# Fitting a minibinder to a winged helix-turn-helix regulator

A leucine on a loop between two strands is the landmark of this site, which also includes two arginines and a largely polar helical surface. The target is a winged helix-turn-helix transcriptional regulator from Verrucomicrobiae, and the binder is a helical minibinder of 68 residues.

Target sequence: MRSIKKSPIVVTSPPPKQKLSRPALEKVAGIFSAFADATRLSILQELRGGRLSVGELVANLGTSQANISKHLKLLHQAGLLTREREGLQVFYKVSEDSVYEMCQFACKRLNENAQASITEDYFI

Starting binder: SNYMSLEEIRAEFEADAEAVVEAKGFSAKLAQELQDNVDVFMDEIEEAESEEEREEIIAEFKRFLASL

Folding the sequences together gives this model.
Amino acid sequence: MRSIKKSPIVVTSPPPKQKLSRPALEKVAGIFSAFADATRLSILQELRGGRLSVGELVANLGTSQANISKHLKLLHQAGLLTREREGLQVFYKVSEDSVYEMCQFACKRLNENAQASITEDYFI
Amino acid sequence: SNYMSLEEIRAEFEADAEAVVEAKGFSAKLAQELQDNVDVFMDEIEEAESEEEREEIIAEFKRFLASL
Repeated sequence: MRSIKKSPIVVTSPPPKQKLSRPALEKVAGIFSAFADATRLSILQELRGGRLSVGELVANLGTSQANISKHLKLLHQAGLLTREREGLQVFYKVSEDSVYEMCQFACKRLNENAQASITEDYFI
Repeated sequence: SNYMSLEEIRAEFEADAEAVVEAKGFSAKLAQELQDNVDVFMDEIEEAESEEEREEIIAEFKRFLASL
């Protein structure tokens, strides 16, 4: 008596994915745009160690107060930083550590490309 | 309601802050720190979704100055 084995064919379709509207895509682009500046990336790098005041960021980065304040506003408006007042000082910190996942994506790409060059080890 | 433009609100905040700087004899460092606070309050004014929220932020700024 021969047995016939049937292997079930499991057909799964991927879950439906809705395309983002133009306004939703513009919000996503706005977040990427907030990362797309060397001064703003420098600010994020400085904040790895915890919160800093505006004055501390100016001192650490060696650029004008007005320039730092402009970039902090842009990062805060994008939701990448939170801030609080303590006396006369305003302190900033990253809103959550996952902010750095975007930086690390770019750094990882650069490190992979640099393996033949070996001049930098990118990390933000 | 007495609607003020963003420029008018900033001018009033900066004038009030300057009066505090002069009355308290703030150093250049402290005056700059107070200006950083003005900029933060103005960001909040810009983001306010109603006249009532804007008025609350203006009142909060005046209380902040009074606390110095």

Every structure and every verdict on binding here comes from computation, not measurement. Each variant adds one mutation to the parent sequence, the best design up to that point.

## 1. What does L68A do at the binder's tail?

L68A is predicted to leave binding about the same, so the parent sequence stays. The binder's Leu68 rests against target Leu88, which alanine hardly reaches. Binder Leu30 and Leu34 also lose that leucine, while Phe64 picks it up and may compensate.

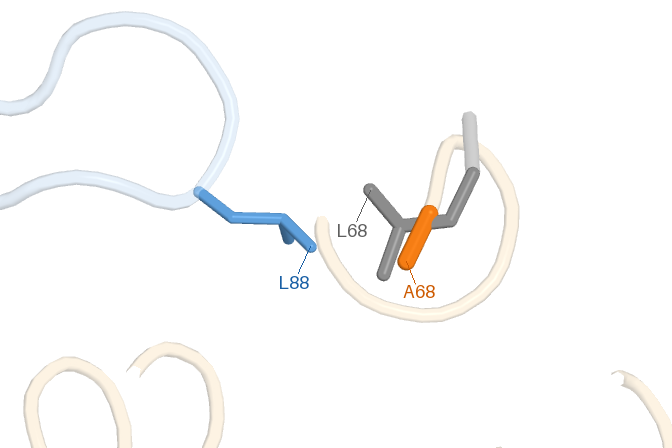
L68A beside target Leu88, with the old side chain in gray, the new one in orange and the target in blue. Only one of the repeated predictions is pictured each time, with dashes for its possible hydrogen bonds; a bond that most other predictions lack is treated as absent in the text.

## 2. How does N37E fare in helix 2?

The predicted effect of N37E is strongly negative, and it is dropped. The binder's Asn37 hydrogen-bonds to the backbone of target Leu88; with glutamate, the binder cannot be placed reliably. A longer, charged side chain that cannot donate a hydrogen bond probably suits this loop poorly.

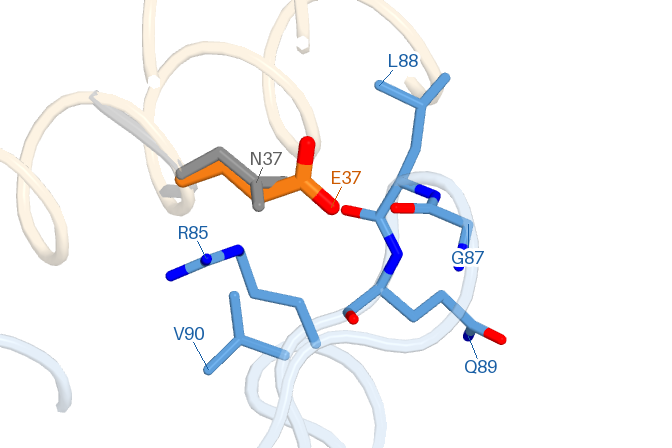
N37E laid onto the earlier design's pose, near target Arg85, Gly87 and Leu88.

## 3. What happens when D36N removes a charge?

Predicted binding holds steady with D36N, which is not adopted. Like the aspartate in helix 2, asparagine touches target Val54 and hydrogen-bonds to target Gln65. In this pose, size and polarity seem to matter more than charge.

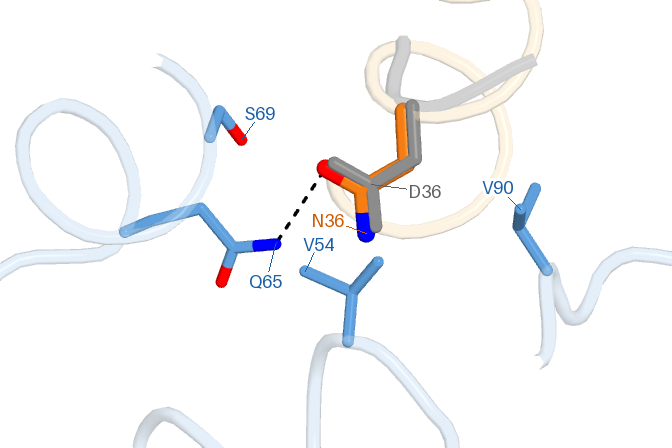
D36N with target Val54, Gln65, Ser69 and Val90.

## 4. What comes of E60Q in helix 3?

E60Q is neutral in the prediction, leaving the parent sequence in place. The binder's Glu60 forms a salt bridge with target Arg85, whereas glutamine makes no lasting contact. The bridge may be dispensable because binder Glu44 also pairs with that arginine.

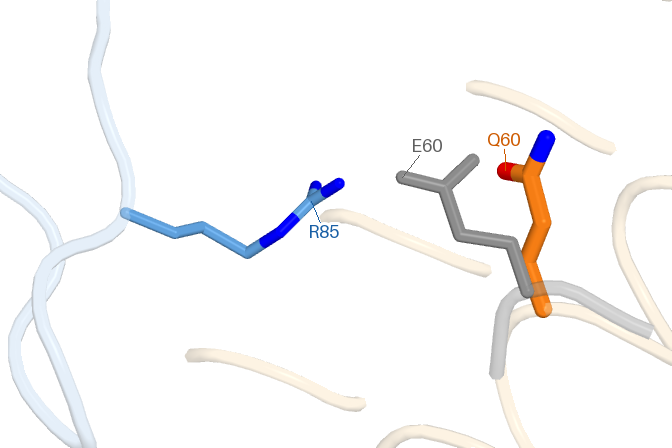
E60Q beside target Arg85.

## 5. What does D16N do in helix 1?

D16N is predicted to strengthen binding, and it joins the parent sequence. Neither side chain has a steady hold on the target, so no direct contact explains the gain. Elsewhere, binder Gln32 now touches target Ser69, binder Asp36 hydrogen-bonds to that serine, and binder Val40 meets target Glu84. In exchange, the binder's Phe26 and Leu34 leave target Leu88, and its Asp36 leaves target Val54.

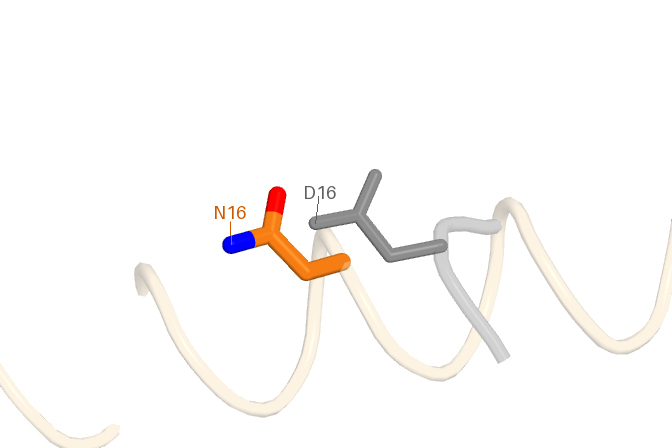
D16N, with no target residue close enough to draw.

## 6. How does L30K affect binding?

The predicted effect of L30K is negative, so leucine stays. Both side chains reach from helix 2 to target Leu88, but charged lysine is presumably a poorer partner for that nonpolar residue. The newly gained contacts with target Ser69 and Glu84 also give way to the earlier ones with Val54 and Leu88.

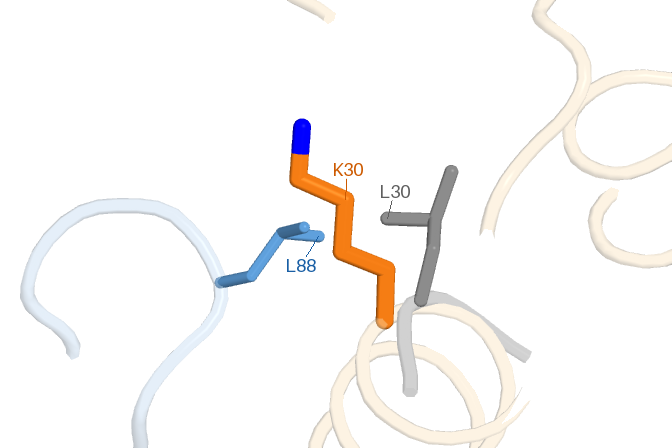
L30K beside target Leu88, with the old binder laid onto the new pose.

## 7. What if D36E lengthens the acid?

D36E is predicted to weaken binding and is set aside. In this parent sequence, Asp36 hydrogen-bonds to target Ser69 and lies against target Val90. Glutamate touches target Val54 instead, and the binder shifts, gaining a salt bridge from its Asp43 to target Lys73 but losing its Val40 contact with target Glu84. Since asparagine is tolerated in the starting design, length is the likely problem.

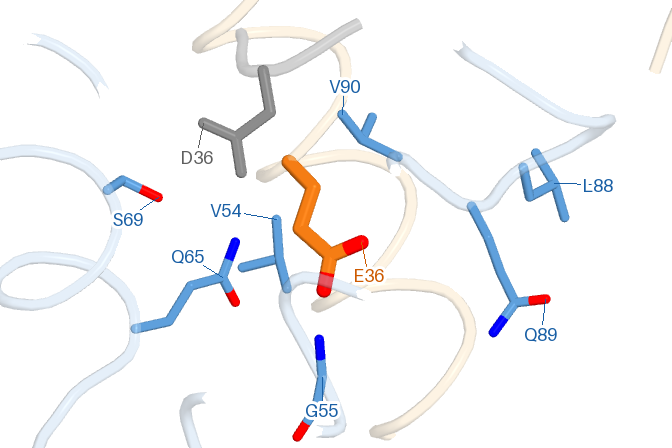
D36E among target residues including Val54, Gln65, Ser69 and Val90.

## 8. What follows from E33L in helix 2?

Predicted binding weakens sharply with E33L, and the parent sequence keeps glutamate. Leucine still contacts target Leu88, as Glu33 does, and binder Phe26 and Leu34 join it there. The pose moves, however, and contacts with target Ser69 and Glu84 disappear. The added nonpolar surface may draw the helix into a less favorable position.

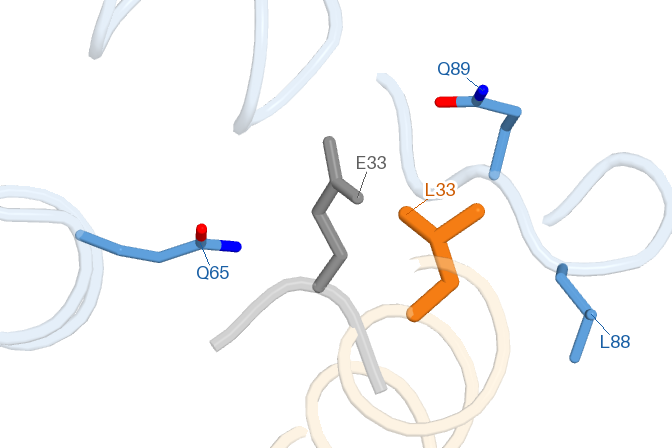
E33L with target Gln65, Leu88 and Gln89.

## 9. What happens when N37A shortens the side chain?

N37A has a negative predicted effect and is not kept. Alanine gives up the hydrogen bond to the backbone of target Leu88 and only grazes target Val90, while binder Glu33 moves from target Leu88 to Gln65. Because alanine adds neither bulk nor charge, the loss suggests that the amide itself is useful.

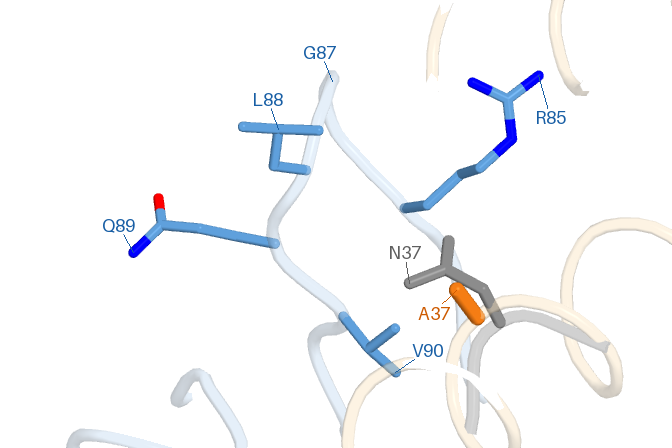
N37A near target Arg85, Gly87, Leu88 and Val90.

## 10. How does F41L fare in helix 2?

The predicted effect of F41L is positive, and this variant becomes the parent sequence. Leucine lies against target Arg85, as phenylalanine does. Binder Asn37 now also touches and hydrogen-bonds to that arginine, and binder Leu34 regains target Leu88. The smaller side chain plausibly leaves the arginine room to meet Asn37 while still covering its nonpolar stem.

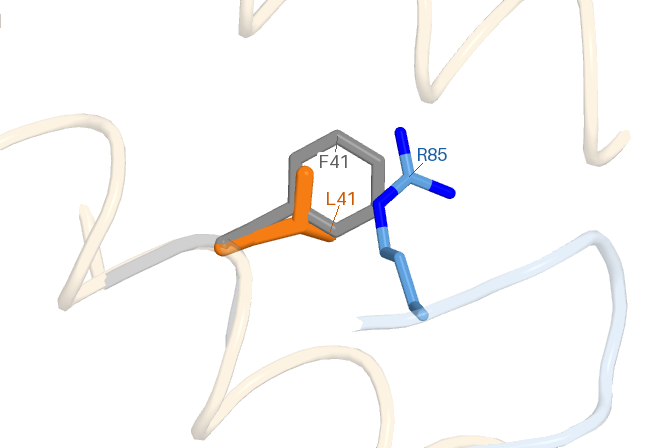
F41L beside target Arg85.

## 11. What does L30K do alongside F41L?

Here L30K is predicted to weaken binding greatly, and it is again dropped. Lysine keeps the contact with target Leu88, but binder Asp36 trades target Ser69 and Val90 for Val54 and Gln65, and binder Gln32 loses target Ala66. Both backgrounds point to a preference for a nonpolar residue at position 30.

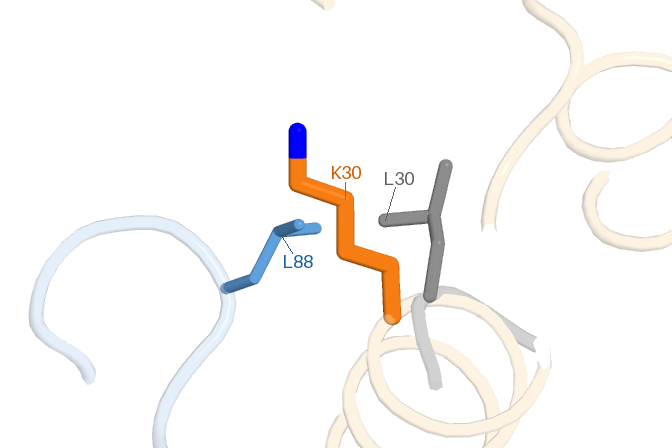
L30K and target Leu88, with the old binder laid onto the new pose.

## 12. What if N37V brings in a nonpolar side chain?

N37V has a large negative predicted effect, so asparagine remains. By now, binder Asn37 hydrogen-bonds to target Arg85 and to the backbone of target Gly87 and Leu88. Valine touches Arg85 and Leu88, but its side chain can form none of those bonds. Packing alone appears unable to replace them.

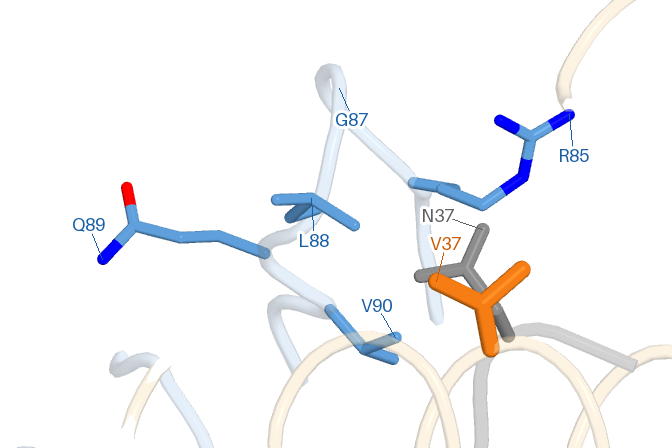
N37V near target Arg85, Gly87 and Leu88.

## 13. How does Q32N play out in helix 2?

Q32N makes little difference to predicted binding and is not carried forward. The binder's Gln32 spans target Gln65, Ala66 and Ser69, while the shorter asparagine reaches only Gln65. The salt bridge from binder Glu44 to target Arg85 also goes, suggesting some tolerance in these contacts.

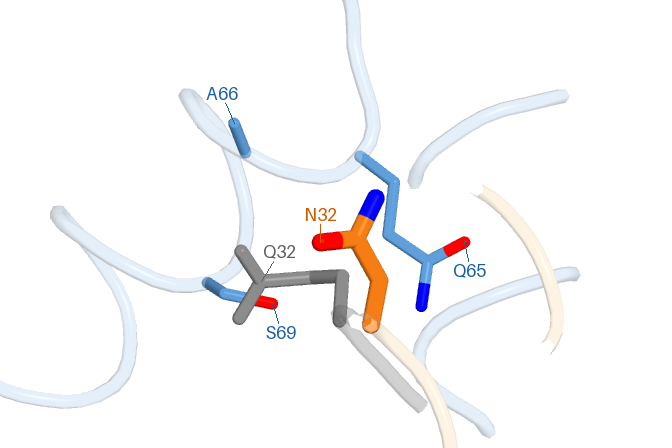
Q32N with target Gln65, Ala66 and Ser69.

## 14. What happens when V38F adds a ring?

V38F is predicted to weaken binding severely and is discarded. Neither residue holds a contact with the target, yet the pose shifts, and binder Leu30, Gln32 and Asp36 lose target Leu88, Ala66 and Val90, respectively. The ring might disturb how helix 2 sits within the binder, though the contacts do not establish this.

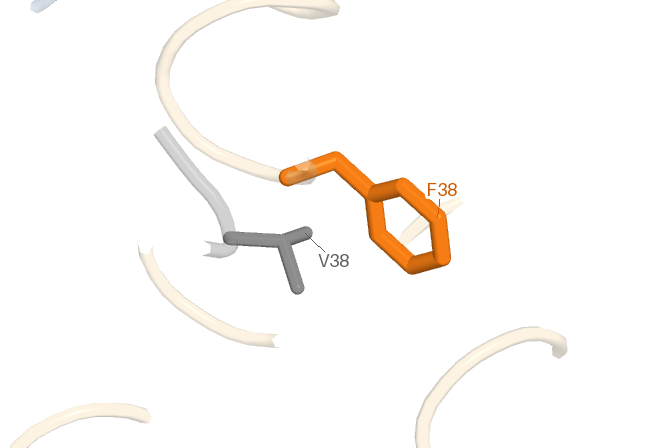
V38F, with no target residue near enough to show.

## 15. What does N2P do near the N-terminus?

Predicted binding is essentially unchanged by N2P, and the parent sequence stands. Neither asparagine nor proline at this loop position engages the target steadily, which fits the neutral result.

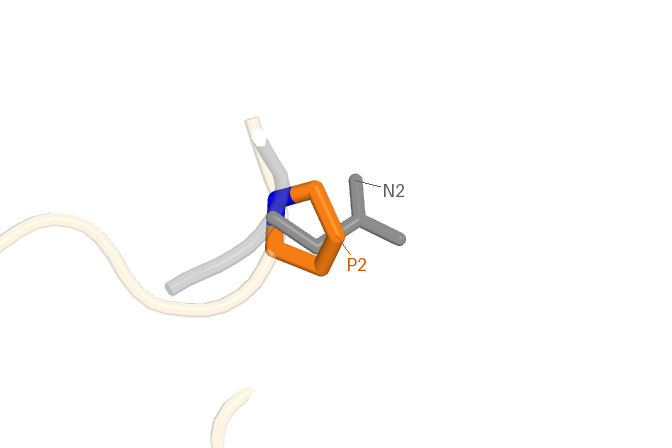
N2P, with no target residue within drawing range.

## 16. How does D43Y fare in helix 2?

For D43Y the predicted effect is strongly negative, and aspartate is retained. The binder's Asp43 forms a salt bridge with target Arg83, whereas the tyrosine variant yields no trustworthy pose. Lost charge, added bulk or both could be responsible.

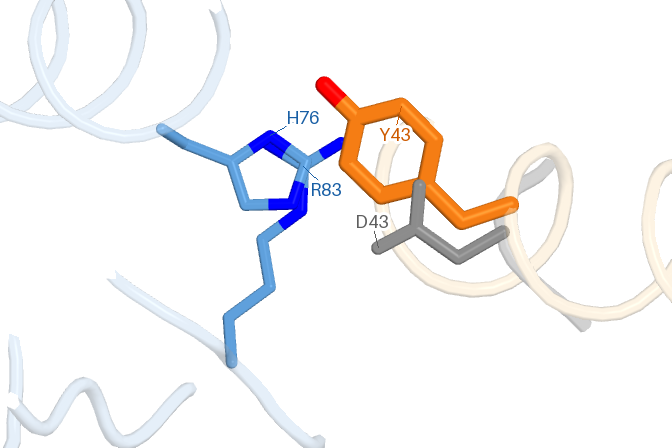
D43Y laid onto the earlier design's pose, near target His76 and Arg83.

## What does this target want from a binder?

The best design carries D16N and F41L: SNYMSLEEIRAEFEANAEAVVEAKGFSAKLAQELQDNVDVLMDEIEEAESEEEREEIIAEFKRFLASL

It is predicted to bind far more strongly than the starting design, with a confidently modelled interface.

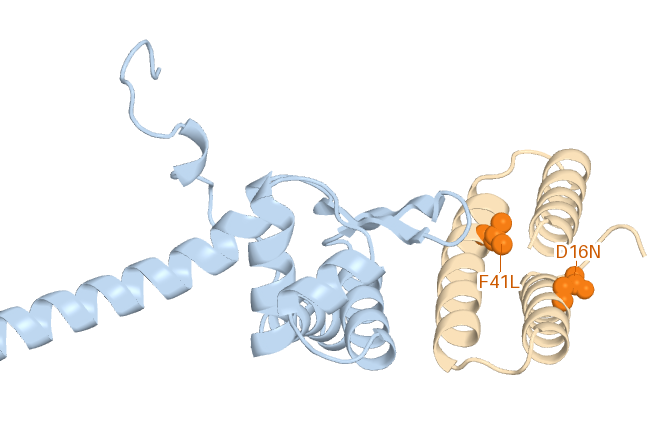
The whole final complex, with the target in pale blue, the binder in pale orange and the side chains changed by D16N and F41L as orange spheres.

The predictions favor an interface carried by helix 2 and centered on binder Asn37, whose amide bonds to target Arg85 and the backbone of Gly87 and Leu88. The binder's nonpolar Leu30, Leu34, Phe64 and Leu68 surround target Leu88, although Leu68 can be trimmed. Binder Val40 lies across the target's strands, and leucine is preferred to phenylalanine at position 41, against target Arg85.

They also favor a short polar side chain at binder position 36, near target Ser69, and an acid at 43, facing target Arg83. Binder Asp39 and Glu44 pair with target Lys73 and Arg85, respectively, though neither is tested by mutation. Away from the interface, asparagine is preferred to aspartate at binder position 16, for unclear reasons.

The predictions argue against replacing the binder's Asn37, and against lysine at 30, leucine at 33, glutamate at 36, phenylalanine at 38 or tyrosine at 43.